# Designing a nanobody against an Asp23/Gls24 family protein

The target is an Asp23/Gls24 family envelope stress response protein from Bacillota.

Target sequence: MTTKIDNEYGSILISDNIVRTIASETAMTCYGIVGLAYKNLSDGFLMLLNKDNMSKGVKVYTKNNKIIIDLTVVLEYGTKIAVVCQNIIDTVKYSVENKTGLEVECVNVLVQDMRINEGK

Starting nanobody, numbered sequentially along the chain: EVQLVESGGGLVQPGGSLRLSCAASGFSSSDISSIGWVRRAPGKGEELVAQIIPYFGITWYADSVKGRFTISADISKNTAYLQMNSLRVEDTAVYYCARRVSSPETGTVRQYWGQGTLVTVSS

Here is the predicted structure of the unmutated complex.
């Protein structure tokens, strides 16, 4: 899927994969994240994602040349969820808009679990 | 060995200012990282106050401190700063520097904490 930016000289086409990559890289640097995640409904396993399967935890939709980003996350135990998630939402929105020029309508964060991060 | 050392805390009257520093050592320059300031106060628990991601040029602030606090980084000194202006009694807390280094390729995150520096805002 692609999103299009028009100007008087032509069009710039930006794939959802580019948006997904920027969003995932940005989110992974935010305070309180253990990782992006996917929960398989058939067996209930929650797995942390890497670049090979990142699309399972980051979803991008395009509507009216605006984008919606859904993130599924695992957060560190003991953090204030609302504060951590607001930081993630704001930071991902800014990063995607700044690097692509697309308008991000919203960033939604699903907090699937909380874990102790072994990195301390 | 990775180390984070905070400094700059102290006692200040309401309306005053302090500048916190977080000096880091032992980090590789090739990693994408973020630096955050987190505070702990009795009855409030842990609160992320500000975050900077120098590689992306992004800063973020909690609503409780917007307009009063400014986070910055000096990459050459591997140091982050939190300028705290117009301090209020409710800003009283131990402030911790947290640095996160991520590898999107492996999906791993390492997080490092300093020992904390006490900020007391009181008449």
């Amino acid at each position: 899927m692609t999103t299009k930016i028009d100007n008087e000289y032509g069009s710039i086409l930006i794939s959802d994969n580019i948006v997904r990559t920027i969003a995932s890289e940005t989110a992974m640097t935010c305070y309180g994240i253990v990782g992006l995640a996917y929960k398989n409904l058939s067996d209930g396993f929650l797995m942390l994602l890497n670049k090979d399967n990142m699309s399972k935890g980051v979803k991008v939709y395009t509507k009216n040349n605006k984008i919606i980003i859904d993130l599924t996350v695992v957060l560190e135990y003991g953090t204030k969820i609302a504060v951590v998630c607001q930081n993630i939402i704001d930071t991902v929105k800014y990063s995607v808009e700044n690097k692509t020029g697309l308008e991000v309508e919203c960033v939604n964060v699903l907090v699937q679990d909380m874990r102790i991060n072994e990195g301390k | 060995e990775v180390q984070l050392v905070e400094s700059g805390g102290g006692l200040v009257q309401p309306g005053g200012s302090l500048r916190l520093s977080c000096a880091a050592s032992g980090f590789s320059s090739s990693d994408i990282s973020s630096i955050g300031w987190v505070r702990r106060a009795p009855g409030k628990g842990e609160e992320l106050v500000a975050q900077i991601i120098p590689y992306f040029g992004i800063t973020w602030y909690a609503d409780s401190v917007k307009g009063r606090f400014t986070i910055s980084a000096d990459i050459s000194k591997n140091t982050a700063y939190l300028q705290m202006n117009s301090l209020r009694v409710e800003d009283t807390a131990v402030y911790y520097c947290a640095r996160r280094v991520s590898s999107p390729e492996t999906g791993t995150v390492r997080q490092y904490w300093g020992q904390g520096t006490l900020v007391t805002v009181s008449s």

Every structure and every effect on binding described here is predicted by computation, not measured.

## 1. Ala98Ser

Q: What happens when Ala98Ser adds a hydroxyl to a small side chain at the base of the binder's CDR3 loop?

A: The mutation is predicted to be neutral, so the starting design remains the incumbent, the best design so far. That design cannot be placed reliably on the target, which leaves the alanine's contacts unknown. The serine finds no consistent partner on the target.

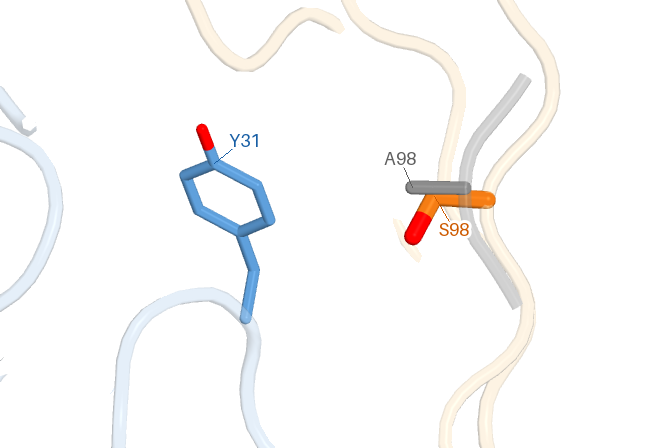
Ala98Ser is shown with target Tyr31, with the old side chain in gray, the new one in orange and the target in blue. These views use one predicted model apiece and draw its polar contacts as dashes; the text counts only contacts that most of the models share.

## 2. Gln51Ile

Q: Gln51Ile replaces a polar amide in CDR2 with a branched hydrocarbon. How does this candidate fare?

A: It comes out behind in the prediction and is dropped. Neither it nor the incumbent settles into a dependable position on the target, so contacts cannot explain the difference.

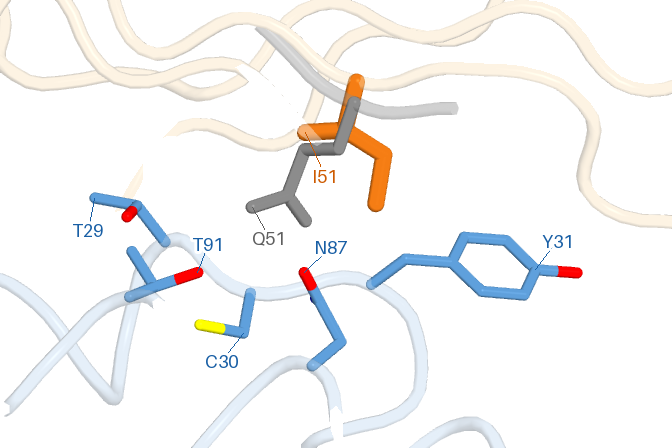
Gln51Ile is shown with target Thr29, Cys30, Tyr31, Asn87 and Thr91.

## 3. Thr106Ser

Q: In CDR3, Thr106Ser keeps a hydroxyl and removes a methyl group. Does computed binding move?

A: It stays about level, and the incumbent is unchanged. The serine only grazes target Asn50, which suggests a peripheral position, although the threonine's placement is too uncertain for a direct comparison.

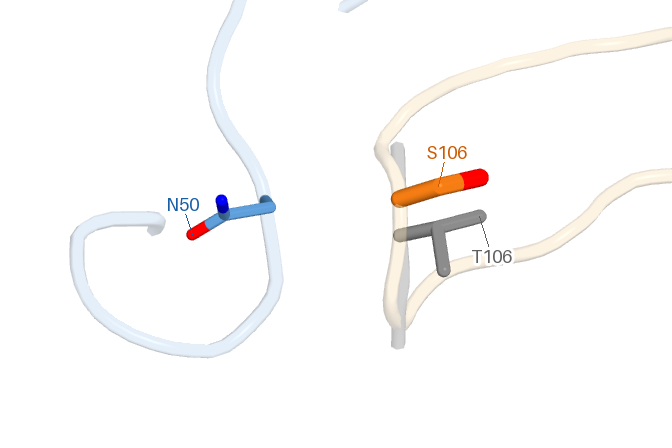
Thr106Ser is shown with target Asn50.

## 4. Gln51Tyr

Q: What does Gln51Tyr do by putting an aromatic ring with a hydroxyl into CDR2?

A: Computed binding goes down, and the glutamine stays. The binding arrangement is uncertain both before and after the mutation, so no particular contact can be blamed.

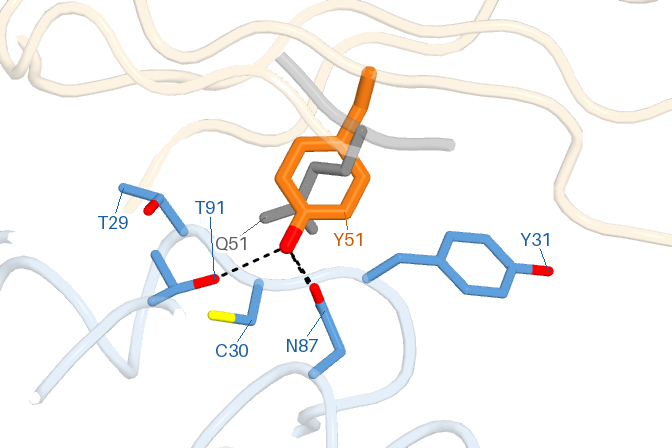
Gln51Tyr appears with target Thr29, Cys30, Tyr31, Asn87 and Thr91.

## 5. Arg100Ile

Q: Arg100Ile trades a long, positively charged CDR3 side chain for a shorter, hydrophobic one. What follows?

A: The candidate roughly ties with the incumbent in the prediction and is not adopted. The isoleucine makes only glancing contact with target Met28, Thr29 and Tyr31. Because the incumbent's own placement is unresolved, the tie says little about what arginine could contribute to a well-formed interface.

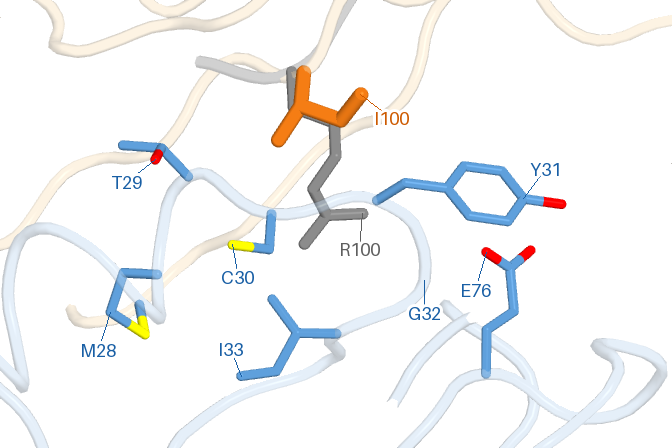
Arg100Ile is shown with target Met28 through Ile33, along with Glu76.

## 6. Phe56Tyr

Q: How does the design respond when Phe56Tyr adds a hydroxyl to an aromatic ring in CDR2?

A: The mutation is predicted to be beneficial, and this candidate becomes the incumbent. Where the phenylalanine design had no trustworthy placement, binder Tyr56 now hydrogen-bonds to target Glu25 and rests against target Thr26 and Lys99.

The hydroxyl is the only chemical difference. It plausibly helps fix the loop in place by donating a hydrogen bond to the glutamate, which phenylalanine cannot do.

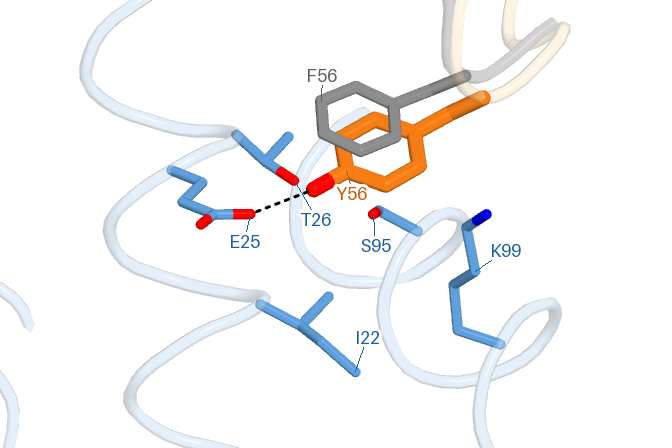
Phe56Tyr is shown with target Ile22, Glu25, Thr26, Ser95 and Lys99.

## 7. Ile58Val

Q: Ile58Val shortens a branched CDR2 side chain by one carbon. What is the effect?

A: Computed binding goes up sharply, and the mutation joins Phe56Tyr in the incumbent. Valine lies against the same helical target residues as isoleucine did: Thr91, Tyr94 and Ser95. The differences appear elsewhere. Binder Tyr55 gains packing with target Lys99, and binder Tyr56 with target Ile22 and Ser95, while binder Ser102 loses its packing with target Met28.

One reading is that the smaller side chain lets CDR2 sit closer to the helices, improving the fit of its neighbors.

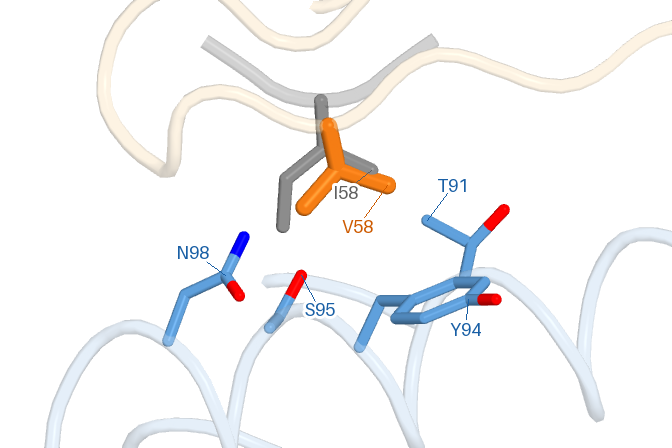
Ile58Val is shown with target Thr91, Tyr94, Ser95 and Asn98.

## 8. Tyr56Lys

Q: What if Tyr56Lys exchanges the CDR2 ring for a flexible chain with a positive charge?

A: This is predicted to be strongly deleterious, so the tyrosine is kept. It had hydrogen-bonded to target Glu25 and nestled against target Ile22, Ser95 and Lys99. The lysine instead hydrogen-bonds to target Thr26 and brings its charge near the similarly charged target Lys99.

Binder Ile53 and Val58 also lose their packing with target Thr91, as does binder Tyr55 with target Lys99. A new contact between binder Gln111 and target Tyr31 does not compensate. Charge repulsion and the missing ring probably combine to unsettle CDR2.

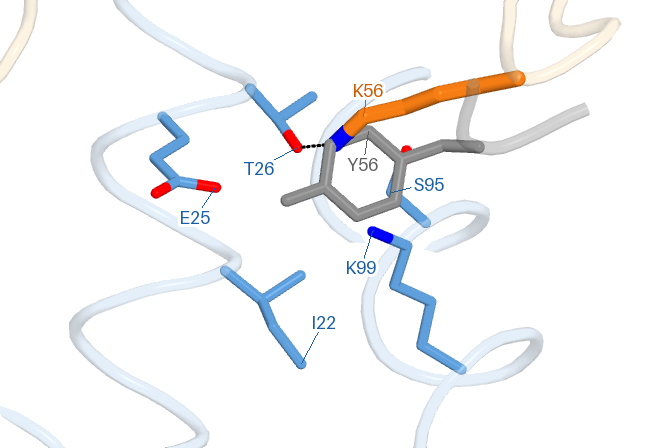
Tyr56Lys appears with target Ile22, Glu25, Thr26, Ser95 and Lys99.

## 9. Gly57His

Q: Gly57His places an imidazole ring where CDR2 has no side chain. Where does the candidate land?

A: It lands about level with the incumbent in the prediction, and glycine stays. The glycine only brushes target Asn98, whereas the histidine forms a backbone hydrogen bond to it. That bond brings no evident advantage, perhaps because exposed polar groups bond about as well to water.

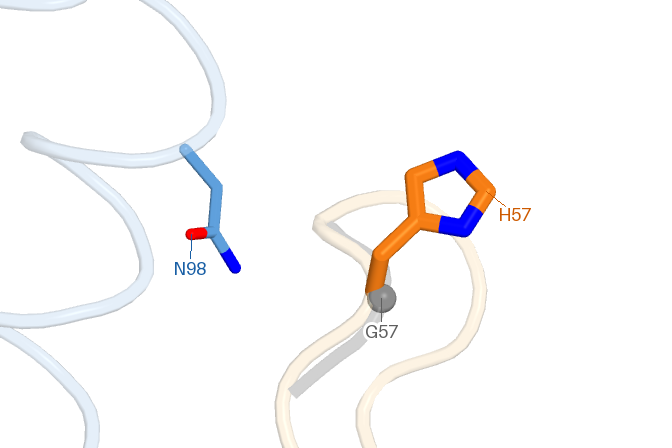
Gly57His is shown with target Asn98.

## 10. Thr106Ala

Q: Does it matter if Thr106Ala removes both the hydroxyl and the branch from this CDR3 residue?

A: Computed binding is essentially unchanged, and the mutation is not carried forward. The threonine skims target Leu49 and Asn50, and the alanine keeps only a faint contact with Asn50. Together with the earlier serine result, this suggests that the side chain contributes little.

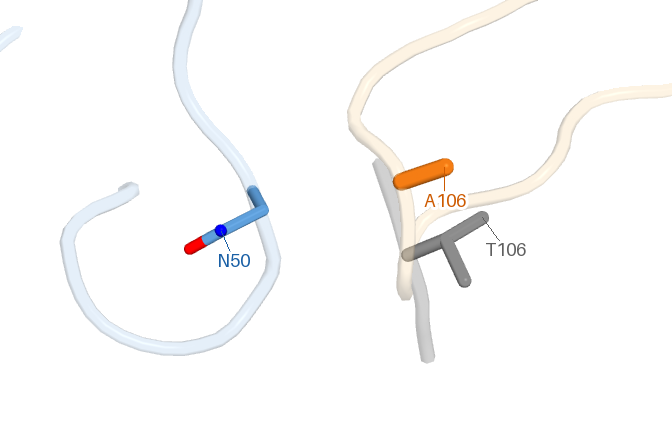
Thr106Ala is shown with target Asn50.

## 11. Gln51Tyr

Q: How does Gln51Tyr fare now that CDR2 also carries Phe56Tyr/Ile58Val?

A: The candidate comes out far behind in the prediction and is set aside. In the incumbent, binder Gln51 sits against target Cys30 and hydrogen-bonds to target Asn87 and the backbone of target Tyr31. With tyrosine there, the nanobody no longer has a well-defined place on the target.

The glutamine amide appears to bridge a target loop and a target helix. A rigid ring probably cannot fit the same way, and the isoleucine tried earlier has no polar group to make that bridge.

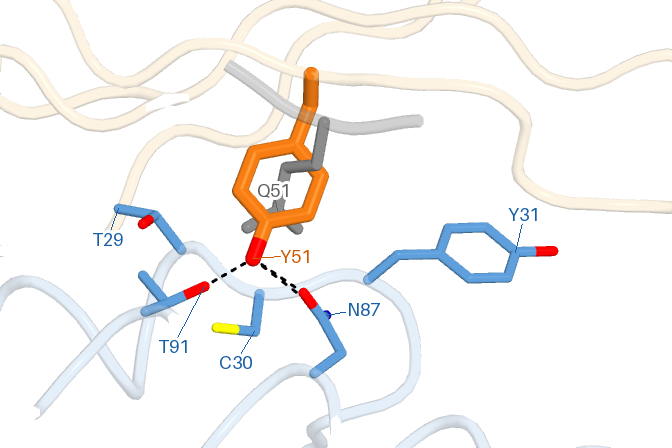
Gln51Tyr is shown with target Thr29, Cys30, Tyr31, Asn87 and Thr91.

## 12. Val58Thr

Q: Val58Thr swaps a methyl for a hydroxyl in CDR2. What does the added polarity do?

A: It is predicted to be neutral, so valine remains. The threonine keeps the packing with target Thr91 and Tyr94 and turns the contact with target Ser95 into a hydrogen bond. Binder Gln51 gains a hydrogen bond to target Thr91, while binder Trp60 loses its packing with target Val83.

Valine and threonine have nearly the same shape, so size seems to matter more here than polarity.

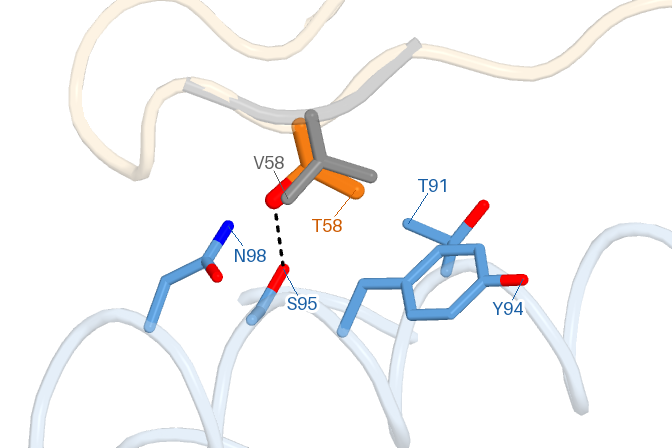
Val58Thr appears with target Thr91, Tyr94, Ser95 and Asn98.

## 13. Val109Tyr

Q: What comes of Val109Tyr, which puts a large aromatic side chain in place of a compact one in CDR3?

A: Computed binding goes down, and the incumbent holds. The valine rests on target Met28, whereas the tyrosine lies against target Val34 and hydrogen-bonds to target Asn117. Elsewhere, binder Arg100 loses a salt bridge with target Glu76, and binder Trp60 loses its packing with target Val83.

Accommodating the ring may shift the binder enough to cost more than the new contacts repay.

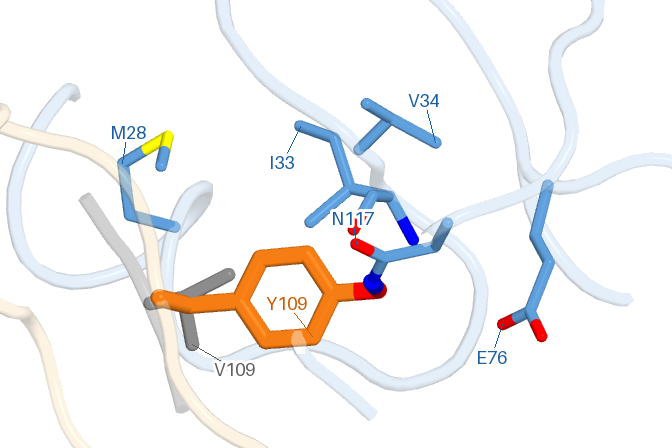
Val109Tyr is shown with target Met28, Ile33, Val34, Glu76 and Asn117.

## 14. Gly57Arg

Q: Gly57Arg introduces a long, positively charged side chain into CDR2. How does it compare?

A: The prediction puts it neither ahead nor behind, and glycine is retained. Like histidine, arginine replaces a light touch on target Asn98 with a backbone hydrogen bond. Such different side chains behaving alike suggests that the target mainly meets the backbone at this position.

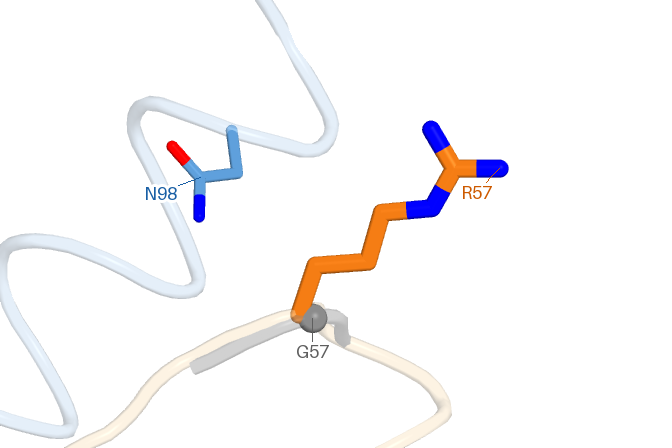
Gly57Arg is shown with target Asn98.

## 15. Ser102Leu

Q: In CDR3, Ser102Leu replaces a small polar residue with a larger hydrophobic one. What is the result?

A: The candidate comes out ahead in the prediction and becomes the incumbent. The serine barely reaches target Glu25, Met28 and Thr29, while the leucine packs against Glu25. Binder Thr106 also gains a backbone-to-backbone hydrogen bond with target Lys51, although binder Arg100 loses its packing with target Tyr31.

Glutamate has a nonpolar stretch beneath its charged tip. Leucine may cover that surface and help position the rest of CDR3.

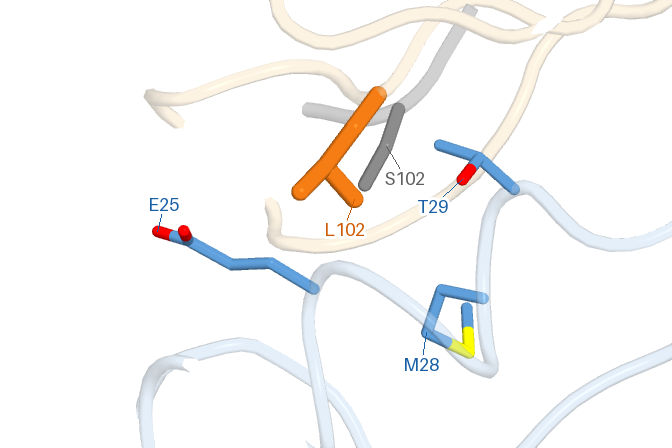
Ser102Leu is shown with target Glu25, Met28 and Thr29.

## 16. Val58Phe

Q: What happens when Val58Phe gives this CDR2 position a broad aromatic surface?

A: The mutation is predicted to be deleterious and is not kept. The phenylalanine still meets target Thr91 and Tyr94, but reaches target Asp90 in place of Ser95. Binder Tyr56 gains a backbone hydrogen bond to target Tyr94, and binder Trp60 gains packing with target Gln86. However, binder Gln51, Ile53 and Tyr56 lose their packing with target Cys30, Thr26 and Ile22, respectively.

The ring seems to tilt CDR2 toward one side of the site and away from the other. This fits the ranking of valine and threonine above the larger isoleucine.

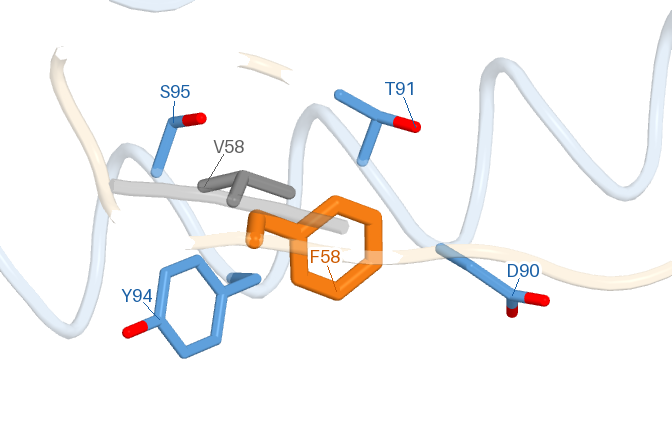
Val58Phe is shown with target Asp90, Thr91, Tyr94 and Ser95.

## The resulting design

The best design overall is candidate 15, which carries Phe56Tyr/Ile58Val/Ser102Leu. It comes out far ahead of the start in the prediction, and its interface is modelled with confidence.

Final sequence: EVQLVESGGGLVQPGGSLRLSCAASGFSSSDISSIGWVRRAPGKGEELVAQIIPYYGVTWYADSVKGRFTISADISKNTAYLQMNSLRVEDTAVYYCARRVLSPETGTVRQYWGQGTLVTVSS

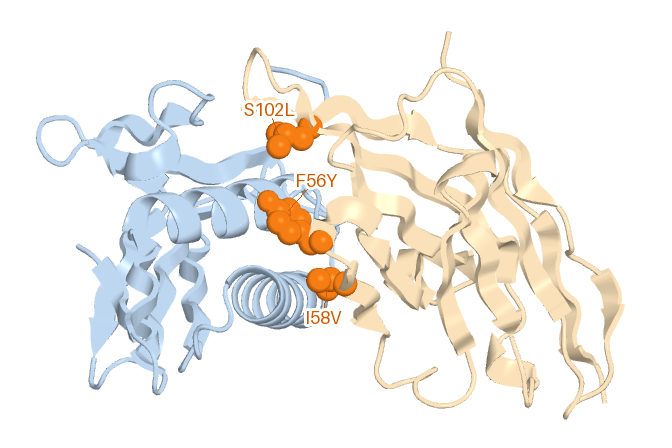
The whole final complex is shown with the target in pale blue, the binder in pale orange and the Phe56Tyr/Ile58Val/Ser102Leu side chains as orange spheres.

## What this target wants from a binder

The predictions favor a CDR2 that fits closely against the target's helices. Binder position 56 does best with tyrosine, which packs among target Ile22, Ser95 and Lys99 and hydrogen-bonds to target Glu25. Position 58 suits a small branched residue, valine or threonine, against target Thr91, Tyr94 and Ser95. Position 51 favors glutamine, linking the target's Tyr31 backbone to its Asn87. In CDR3, leucine is preferred to serine at 102, beside target Glu25, and valine to tyrosine at 109, beside target Met28.

Other binder residues look important in the final model, though no candidate establishes their value. Arg100 hydrogen-bonds to the backbone of target Met28, Thr29, Cys30 and Ile33, but its only replacement was neutral in the poorly placed starting design. Binder Ile53 lies against target Thr26 and Thr91, and binder Trp60 against target Val83, Asn87 and Asp90. In CDR1, Ile32 and Ser34 meet target Glu25 and Thr29, respectively, while framework residues Val38, Glu46, Leu48 and Trp113 surround target Tyr31.

The predictions argue against lysine at binder position 56, isoleucine or phenylalanine at 58, isoleucine or tyrosine at 51, and tyrosine at 109. Positions 57 and 106 tolerate the substitutions tried but gain nothing from them. Overall, computed binding favors side chains that fit their own spot while letting the rest of the interface stay seated.